# Side-chain changes in a minibinder against sporulation initiation phosphotransferase B

This site on sporulation initiation phosphotransferase B poses a problem of mixed chemistry. Its helices display aliphatic and aromatic side chains alongside arginines and serines, so a partner has to cover a long surface whose character shifts from turn to turn. The binder here was a 64-residue minibinder with two helices.

Target sequence: MKNQLDVIQALRQSRHDWLNIMQLIKGNLALKRYDRIEEIIEQVTQQSICESKISEIQASSVAYFLLTYNWFSNKMKLEIDVAGEVFSLEKEEVRLLRLCEEITEKLTNDCTIENENNLLITFLFTDYDCEVTFDFQGTLTKKEDWHSFLKQWESTVKLVELNERECVLTASFPRN

Starting binder sequence: MDEELKKFVDAHEKIADDTAEFVEENKDVLPKDVGDAIVSYKKANWELAKRVLRENGLGHFLKN

Co-folded model of the target and the binder:
């Protein structure tokens, strides 16, 4: 649970993000640049589709965490992508939430604000499972042992890449 | 801090109303699907902000 000051900051960030979008739309409308408005809306629409798909996985705590993450974090920007035909992850909600929380916390603790830090979380729904990929790009300055950190996850998570600029993890959640 | 939080809640509600009004006022030059997307995305965004308030014990600042 967040304290009241953190909630106020999250609402302030949400308002700021929206006002920026609207200012771009209004400015281009005043200049009659309808093609630029369509470009802005296309980007917003694609994000909205991904957010809607995440809301459909029947794991509302995961959706809440992912969709509000950027309102509370200033060290790392989170993006979400969803591909394939969504199915329910309700049975995996607790494990998936814990994984998302632990990976984002680990990355935030290990990264530096000197450079932009971006995490792309991709949900790929197949006939057999949902493959979740955590693709971090930025700067990692701490030399903690990621293998030791991931030991608790050894049957679920695979470490694909780890260097000072990149961390890629994959996890598989079975279709049931 | 109640006054500040109430001001932010009121501001968010005003922005949602202003967004719908902006789209309606410009419906002659905005394609319908573009206008609908703008309104729908802001509506979803505000619902998520309201959930942040509820999940953190601050839902009593909401009218509904």
């Amino acid at each position: 649970m967040k304290n009241q000051l953190d909630v106020i900051q999250a609402l302030r960030q949400s308002r700021h993000d929206w006002l920026n979008i609207m200012q771009l739309i209004k400015g281009n409308l005043a200049l009659k640049r309808y093609d630029r408005i369509e470009e802005i809306i296309e980007q917003v629409t694609q994000q909205s589709i991904c957010e809607s798909k995440i809301s459909e996985i029947q794991a509302s705590s995961v959706a809440y965490f992912l969709l509000t993450y950027n309102w509370f974090s200033n060290k790392m920007k989170l993006e979400i992508d969803v591909a394939g035909e969504v199915f329910s992850l309700e049975k995996e909600e607790v494990r998936l939430l814990r994984l998302c929380e632990e990976i984002t916390e680990k990355l935030t603790n290990d990264c530096t604000i000197e450079n932009e830090n971006n995490l792309l979380i991709t949900f790929l729904f197949t006939d057999y499972d949902c493959e979740v990929t955590f693709d971090f790009q930025g700067t990692l300055t701490k030399k903690e042992d990621w293998h030791s950190f991931l030991k608790q996850w050894e049957s679920t998570v695979k470490l694909v890449e780890l260097n000072e600029r990149e961390c890629v993890l994959t996890a598989s959640f079975p279709r049931n | 801090m109640d006054e500040e939080l109430k001001k932010f809640v009121d501001a968010h509600e005003k922005i949602a109303d202003d967004t719908a009004e902006f789209v309606e006022e410009n419906k002659d030059v905005l394609p319908k699907d573009v206008g609908d997307a703008i309104v729908s995305y802001k509506k979803a965004n505000w619902e998520l902000a309201k959930r942040v308030l509820r999940e953190n014990g601050l839902g009593h600042f909401l009218k509904n």

All structures were predicted, and every outcome was a computational judgement of the modelled interface rather than a measurement. Each step applied its changes to the incumbent, the best design up to that point.

## Step 1: A37L

Of the starting design and the A37L variant, the better predicted binder was the starting design, which remained the incumbent. In the binder's second helix, Ala37 only grazed target Thr45, whereas leucine lay against both Ile41 and Thr45. Binder Val29 also gained target Leu29, but binder His12, Val52 and Asn56 each lost some packing. The extra bulk may have shifted the binder at the expense of distant contacts.

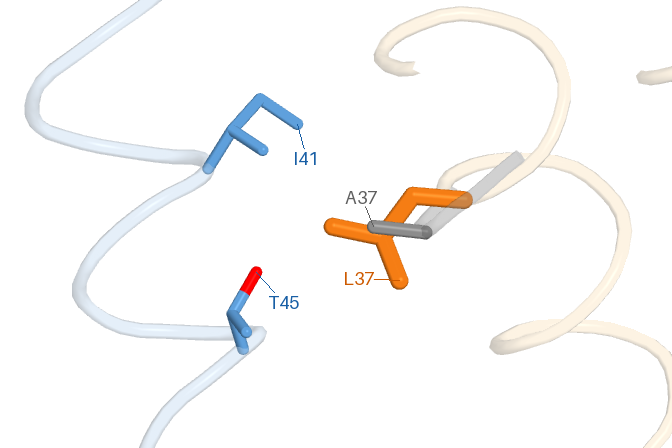
A37L, with the old side chain in gray, the new one in orange, and target Ile41 and Thr45 in blue. Each close-up shows one of several predicted models, with close polar atoms joined by dashes; only those that persist from model to model count as bonds in the text.

## Step 2: L5N + V52Y

In the L5N + V52Y variant, predicted recognition of the target was far poorer than in the incumbent, and the pair was dropped. Binder Leu5, in the first helix, had covered target Gln4 and Ile8. Binder Val52, in the second, had nestled among target Val7, Tyr64, Thr68, Trp71 and Phe72. The variant could not be placed reliably. Asparagine may have been too polar, tyrosine too large, or both.

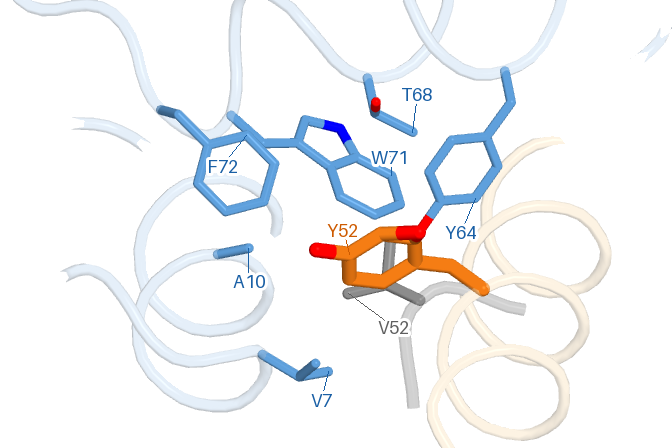
V52Y among target Val7, Ala10, Tyr64, Thr68, Trp71 and Phe72.

## Step 3: I15Q + A44K

In this binder, I15Q + A44K boosted predicted binding, and the variant became the incumbent. Binder Ile15 had rested on target Arg15, Trp18 and Leu19. Glutamine gave up Leu19 but added a hydrogen bond to the Arg15 backbone. On the second helix, binder Ala44 had no stable partner, while lysine hydrogen-bonded to target Ser52. Target Arg15 also exchanged contact with binder Phe8 for binder Ala11. Either new polar link could have helped, and the step did not separate them.

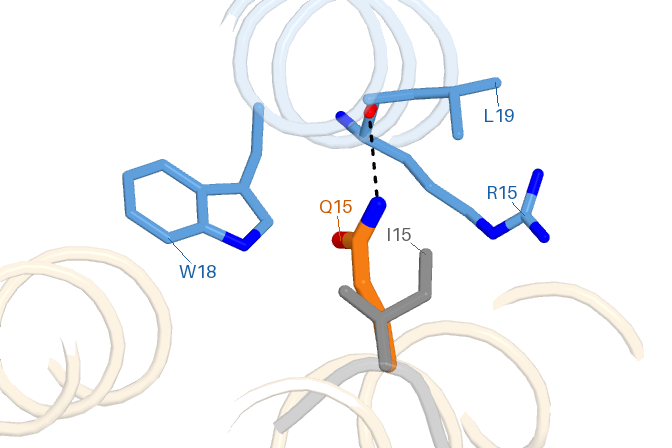
I15Q beside target Arg15, Trp18 and Leu19.

## Step 4: A11L

Between the incumbent and the A11L variant, the prediction favored the variant, so the change was carried forward. Binder position 11, in the first helix, touched target Arg15 both before and after. Leucine probably covered more of the arginine's hydrocarbon stem than a methyl group could. Binder Val52 also regained its contact with target Val7.

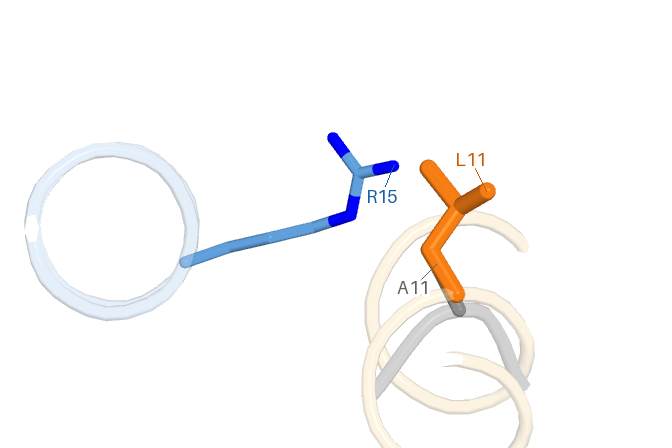
A11L next to target Arg15.

## Step 5: G57M

With G57M, computed recognition fell far below that of the incumbent, so glycine stayed. Binder Gly57 sat in the loop after the second helix and made no lasting contact with the target, yet the methionine variant yielded no dependable complex. Lost side-chain contacts could not explain this. Glycine permits backbone angles that strain other residues, and the helix exit may have needed them.

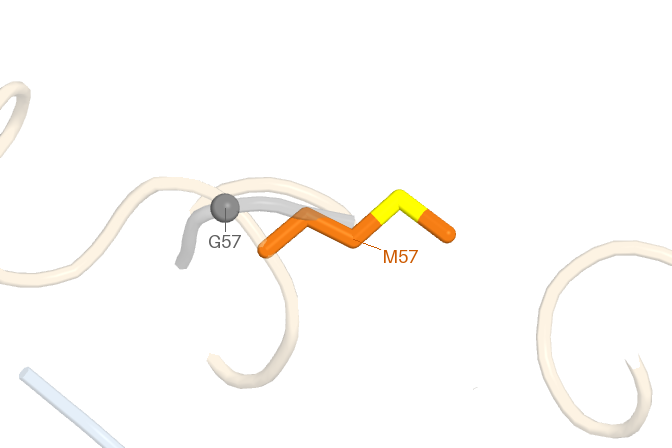
G57M laid onto the earlier design's pose, with no target residue near enough to draw.

## Step 6: F22Y + K42M

F22Y + K42M reduced predicted binding and was not retained. Binder Phe22, in the first helix, had contacted target Met22, Ile25, Lys26 and Leu29, and tyrosine lost Ile25. Binder position 42 stayed against target Trp18. Elsewhere, binder His12 and Val29 gained contacts, while binder Glu4 and Phe8 lost packing and Gln15 lost its hydrogen bond. A hydroxyl may have suited the largely nonpolar patch poorly, though the methionine could also have contributed.

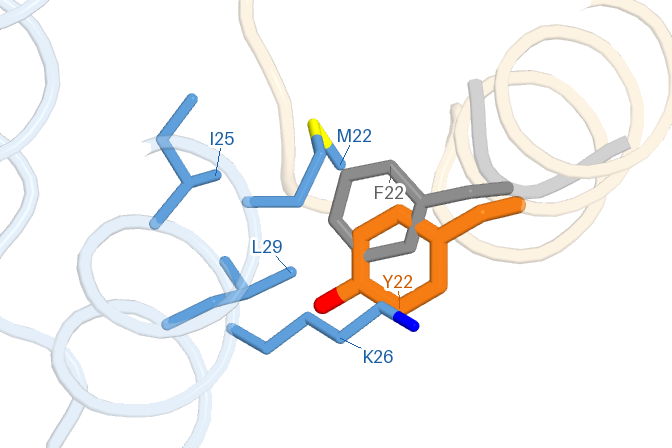
F22Y with target Met22, Ile25, Lys26 and Leu29.

## Step 7: G57V

Of the incumbent and the G57V variant, the incumbent was by far the better modelled binder and was kept. As with methionine, replacing the binder's loop glycine left no trustworthy bound arrangement. That a flexible side chain and a branched one fared alike supported the inference that the backbone needed glycine here.

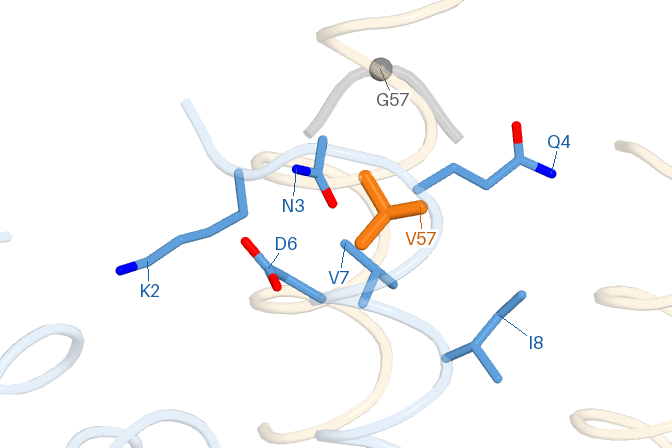
G57V laid onto the earlier design's pose, near target Lys2, Asn3, Gln4, Asp6, Val7 and Ile8.

## Step 8: R51S

In the R51S variant, predicted recognition was about equal to that of the incumbent, which stayed in place. Binder Arg51, in the second helix, had hydrogen-bonded to the backbone and side chain of target Ser60 and leaned on target Tyr64. Serine only brushed Tyr64. Those interactions apparently brought little net benefit, perhaps because water could satisfy the same polar groups.

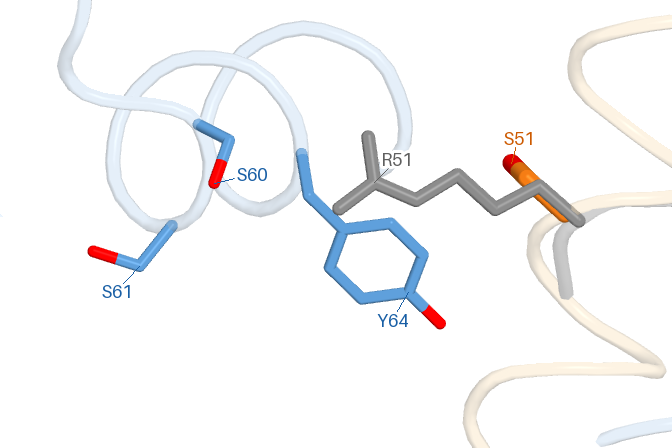
R51S near target Ser60, Ser61 and Tyr64.

## Step 9: R51H

In this binder, R51H weakened computed binding, and arginine was retained. Histidine kept the contact with target Tyr64 but made no hydrogen bonds to target Ser60. Serine had lost those bonds without evident cost, so their absence was not a sufficient explanation. The rigid ring may have fitted awkwardly, although the contacts did not show it.

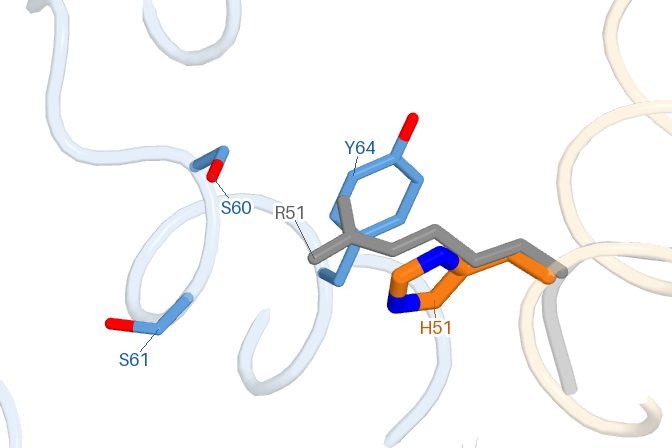
R51H near target Ser60, Ser61 and Tyr64.

## Step 10: L5Q

Set against the L5Q variant, the incumbent was much the better predicted binder and remained. Binder Gln5 still touched target Gln4 and Ile8, and even added a hydrogen bond to Gln4. Binder His12 and Phe61 gained contacts too, but binder Met1 came away from target Gln4, Leu5 and Ile8. Leucine probably held together a small hydrophobic cluster at the binder's N-terminus, a reading also consistent with the variant containing L5N.

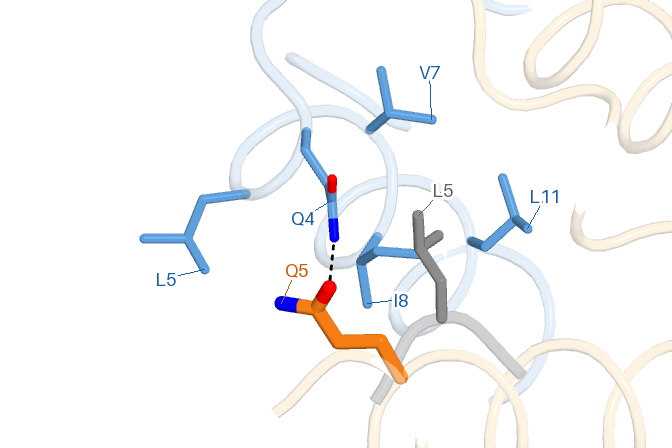
L5Q with target Gln4, Leu5, Val7, Ile8 and Leu11.

## Step 11: D2V + V52R

In the D2V + V52R variant, modelled recognition was far poorer than in the incumbent, and neither change was kept. Binder Asp2, at the start of the first helix, had hydrogen-bonded to target Gln4, which a valine side chain cannot do. Arginine at binder position 52 brought length and charge to a mostly aromatic pocket. No reliable complex emerged, so either remained a possible cause.

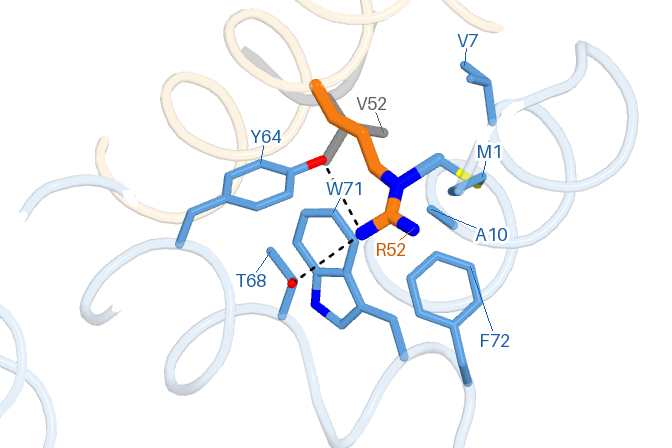
V52R among target Met1, Val7, Ala10, Tyr64, Thr68, Trp71 and Phe72.

## Step 12: Q15I + V52E

Q15I + V52E sharply reduced predicted binding and was discarded. The binder's position on the target became uncertain. Restoring binder Ile15 removed the amide that had bonded to the backbone of target Arg15, but the starting design had docked with isoleucine there. Suspicion therefore fell more on burying a carboxylate at binder position 52, though that change was not tested alone.

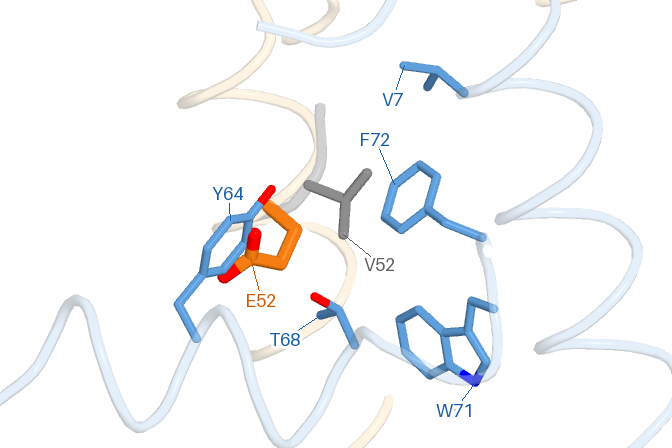
V52E laid onto the earlier design's pose, among target Val7, Tyr64, Thr68, Trp71 and Phe72.

## Step 13: N45H + A49Q

Between the incumbent and the N45H + A49Q variant, the prediction strongly favored keeping the incumbent. In the second helix, binder Asn45 had hydrogen-bonded to target Ser14, which histidine scarcely reached. Binder Gln49 took over that bond and, like alanine, touched target Trp71. Farther off, binder Leu5 lost target Gln4, and binder Lys44 and Arg51 lost bonds to target Ser48 and the Ser60 backbone, respectively. Together, the larger side chains may have disturbed the seating of the helix.

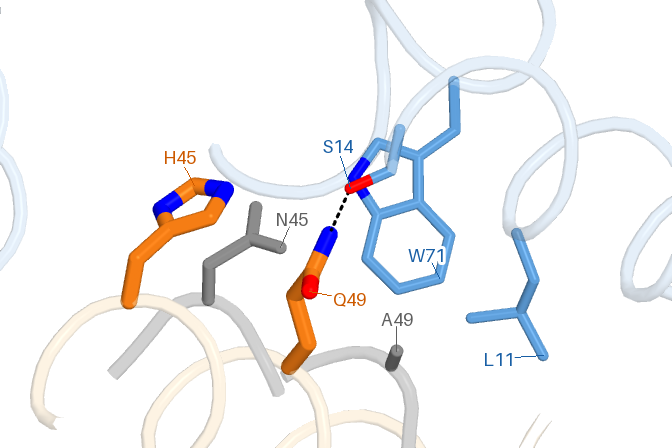
N45H + A49Q beside target Leu11, Ser14 and Trp71.

## Step 14: V29L

With V29L, expected recognition was far poorer than in the incumbent, so valine stayed. Binder Val29, in the loop between the helices, had only skimmed target Leu29 and Tyr34. Leucine settled against target Leu29. The contacts did not explain so large a penalty, though the loop may have preferred valine's compact shape.

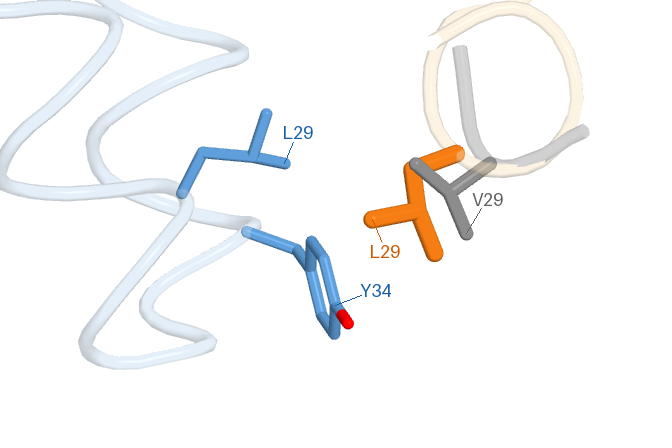
V29L near target Leu29 and Tyr34.

## Step 15: F8E

In this binder, F8E greatly boosted predicted binding, and the variant became the incumbent. Binder Phe8, in the first helix, had lain against target Ile8, Leu11 and Arg12. Glutamate gave up Ile8, kept the other contacts, and formed salt bridges with target Arg12 and Arg15. Binder Glu4 also gained packing against target Arg12. Glutamate probably suited the spot because its methylenes preserved some packing while its carboxylate paired with the neighboring positive charges.

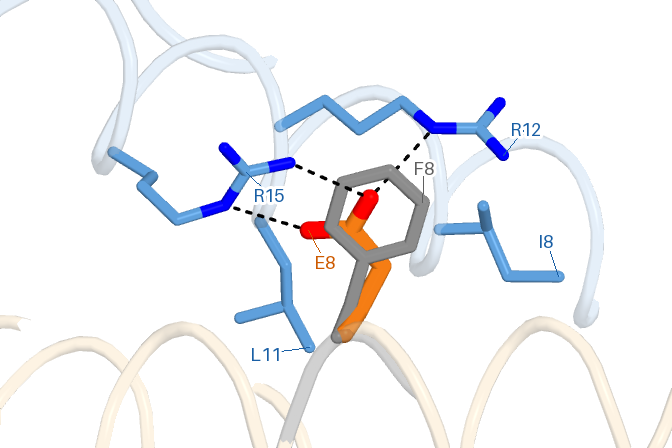
F8E with target Ile8, Leu11, Arg12 and Arg15.

## Step 16: N45Y

Of the incumbent and the N45Y variant, neither was clearly the better predicted binder, and asparagine stayed. Binder Tyr45 exchanged the hydrogen bond to target Ser14 for packing across target Ser14, Asp17, Trp18 and Trp71. Binder Glu4 meanwhile lost packing with target Ile8 and Arg12, so gains and losses may have cancelled. The tolerance of this ring suggested that bulk at position 45 alone had not caused the N45H + A49Q result.

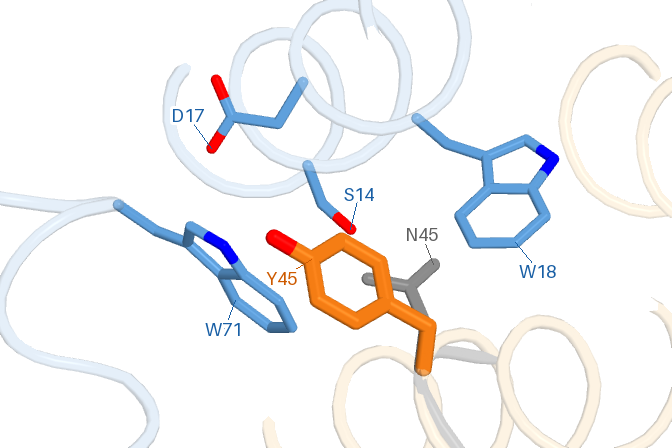
N45Y with target Ser14, Asp17, Trp18 and Trp71.

## Step 17: N56F + L58T

In the N56F + L58T variant, computed recognition was poorer than in the incumbent, and the pair was set aside. Binder Asn56, at the end of the second helix, had touched target Met1, Lys2 and Val7 and hydrogen-bonded to Tyr64 and the Lys2 backbone. Phenylalanine contacted target Lys2, Asn3 and Val7 without those bonds. In the following loop, binder Leu58 had covered target Gln4 and Val7, while threonine hardly met Gln4. Either loss could have mattered.

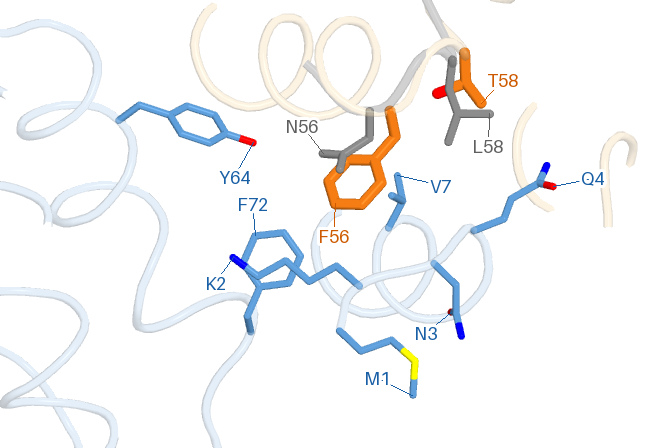
N56F + L58T near target Met1, Lys2, Asn3, Gln4, Val7, Tyr64 and Phe72.

## The best-ranked design

The best design of the series carried F8E + A11L + I15Q + A44K. Its predicted binding ranked far above that of the start, and its interface was modelled with confidence.

Final binder sequence: MDEELKKEVDLHEKQADDTAEFVEENKDVLPKDVGDAIVSYKKKNWELAKRVLRENGLGHFLKN

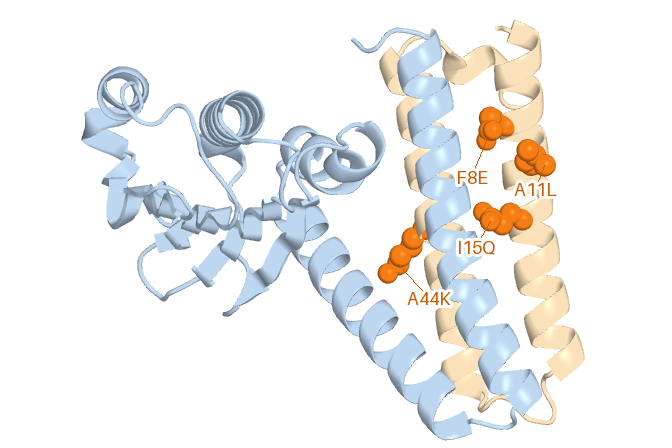
The whole final complex, with the target in pale blue, the binder in pale orange, and side chains that differ from the start as orange spheres.

## What this target wants from a binder

Along the binder's first helix, the predictions favored side chains that complement the target's arginines: glutamate at position 8 to pair with target Arg12 and Arg15, and leucine at position 11 to lie along Arg15. Binder Gln15 and Lys44, both hydrogen-bonding to the target, were favored as a pair.

The modelled nonpolar contacts centered on binder Leu5 against target Ile8, binder Phe22 against target Met22 and Ile25, and binder Leu48, Ala49 and Val52 around target Trp71. A small hydrophobic residue looked safest at position 52, although its aromatic and charged replacements were only tried alongside other changes. The predictions also favored keeping binder Asn56 and Leu58 against the target's N-terminus, and Val29 and Gly57 in the binder's loops. Binder position 45 tolerated tyrosine, and position 51 tolerated serine but not histidine.

The predictions argued against a polar residue at binder position 5, leucine at 29 or 37, and replacing the glycine at 57. Several of those variants gained contacts and still ranked lower, so matching the local charge and shape appeared to matter more than touching more of the target.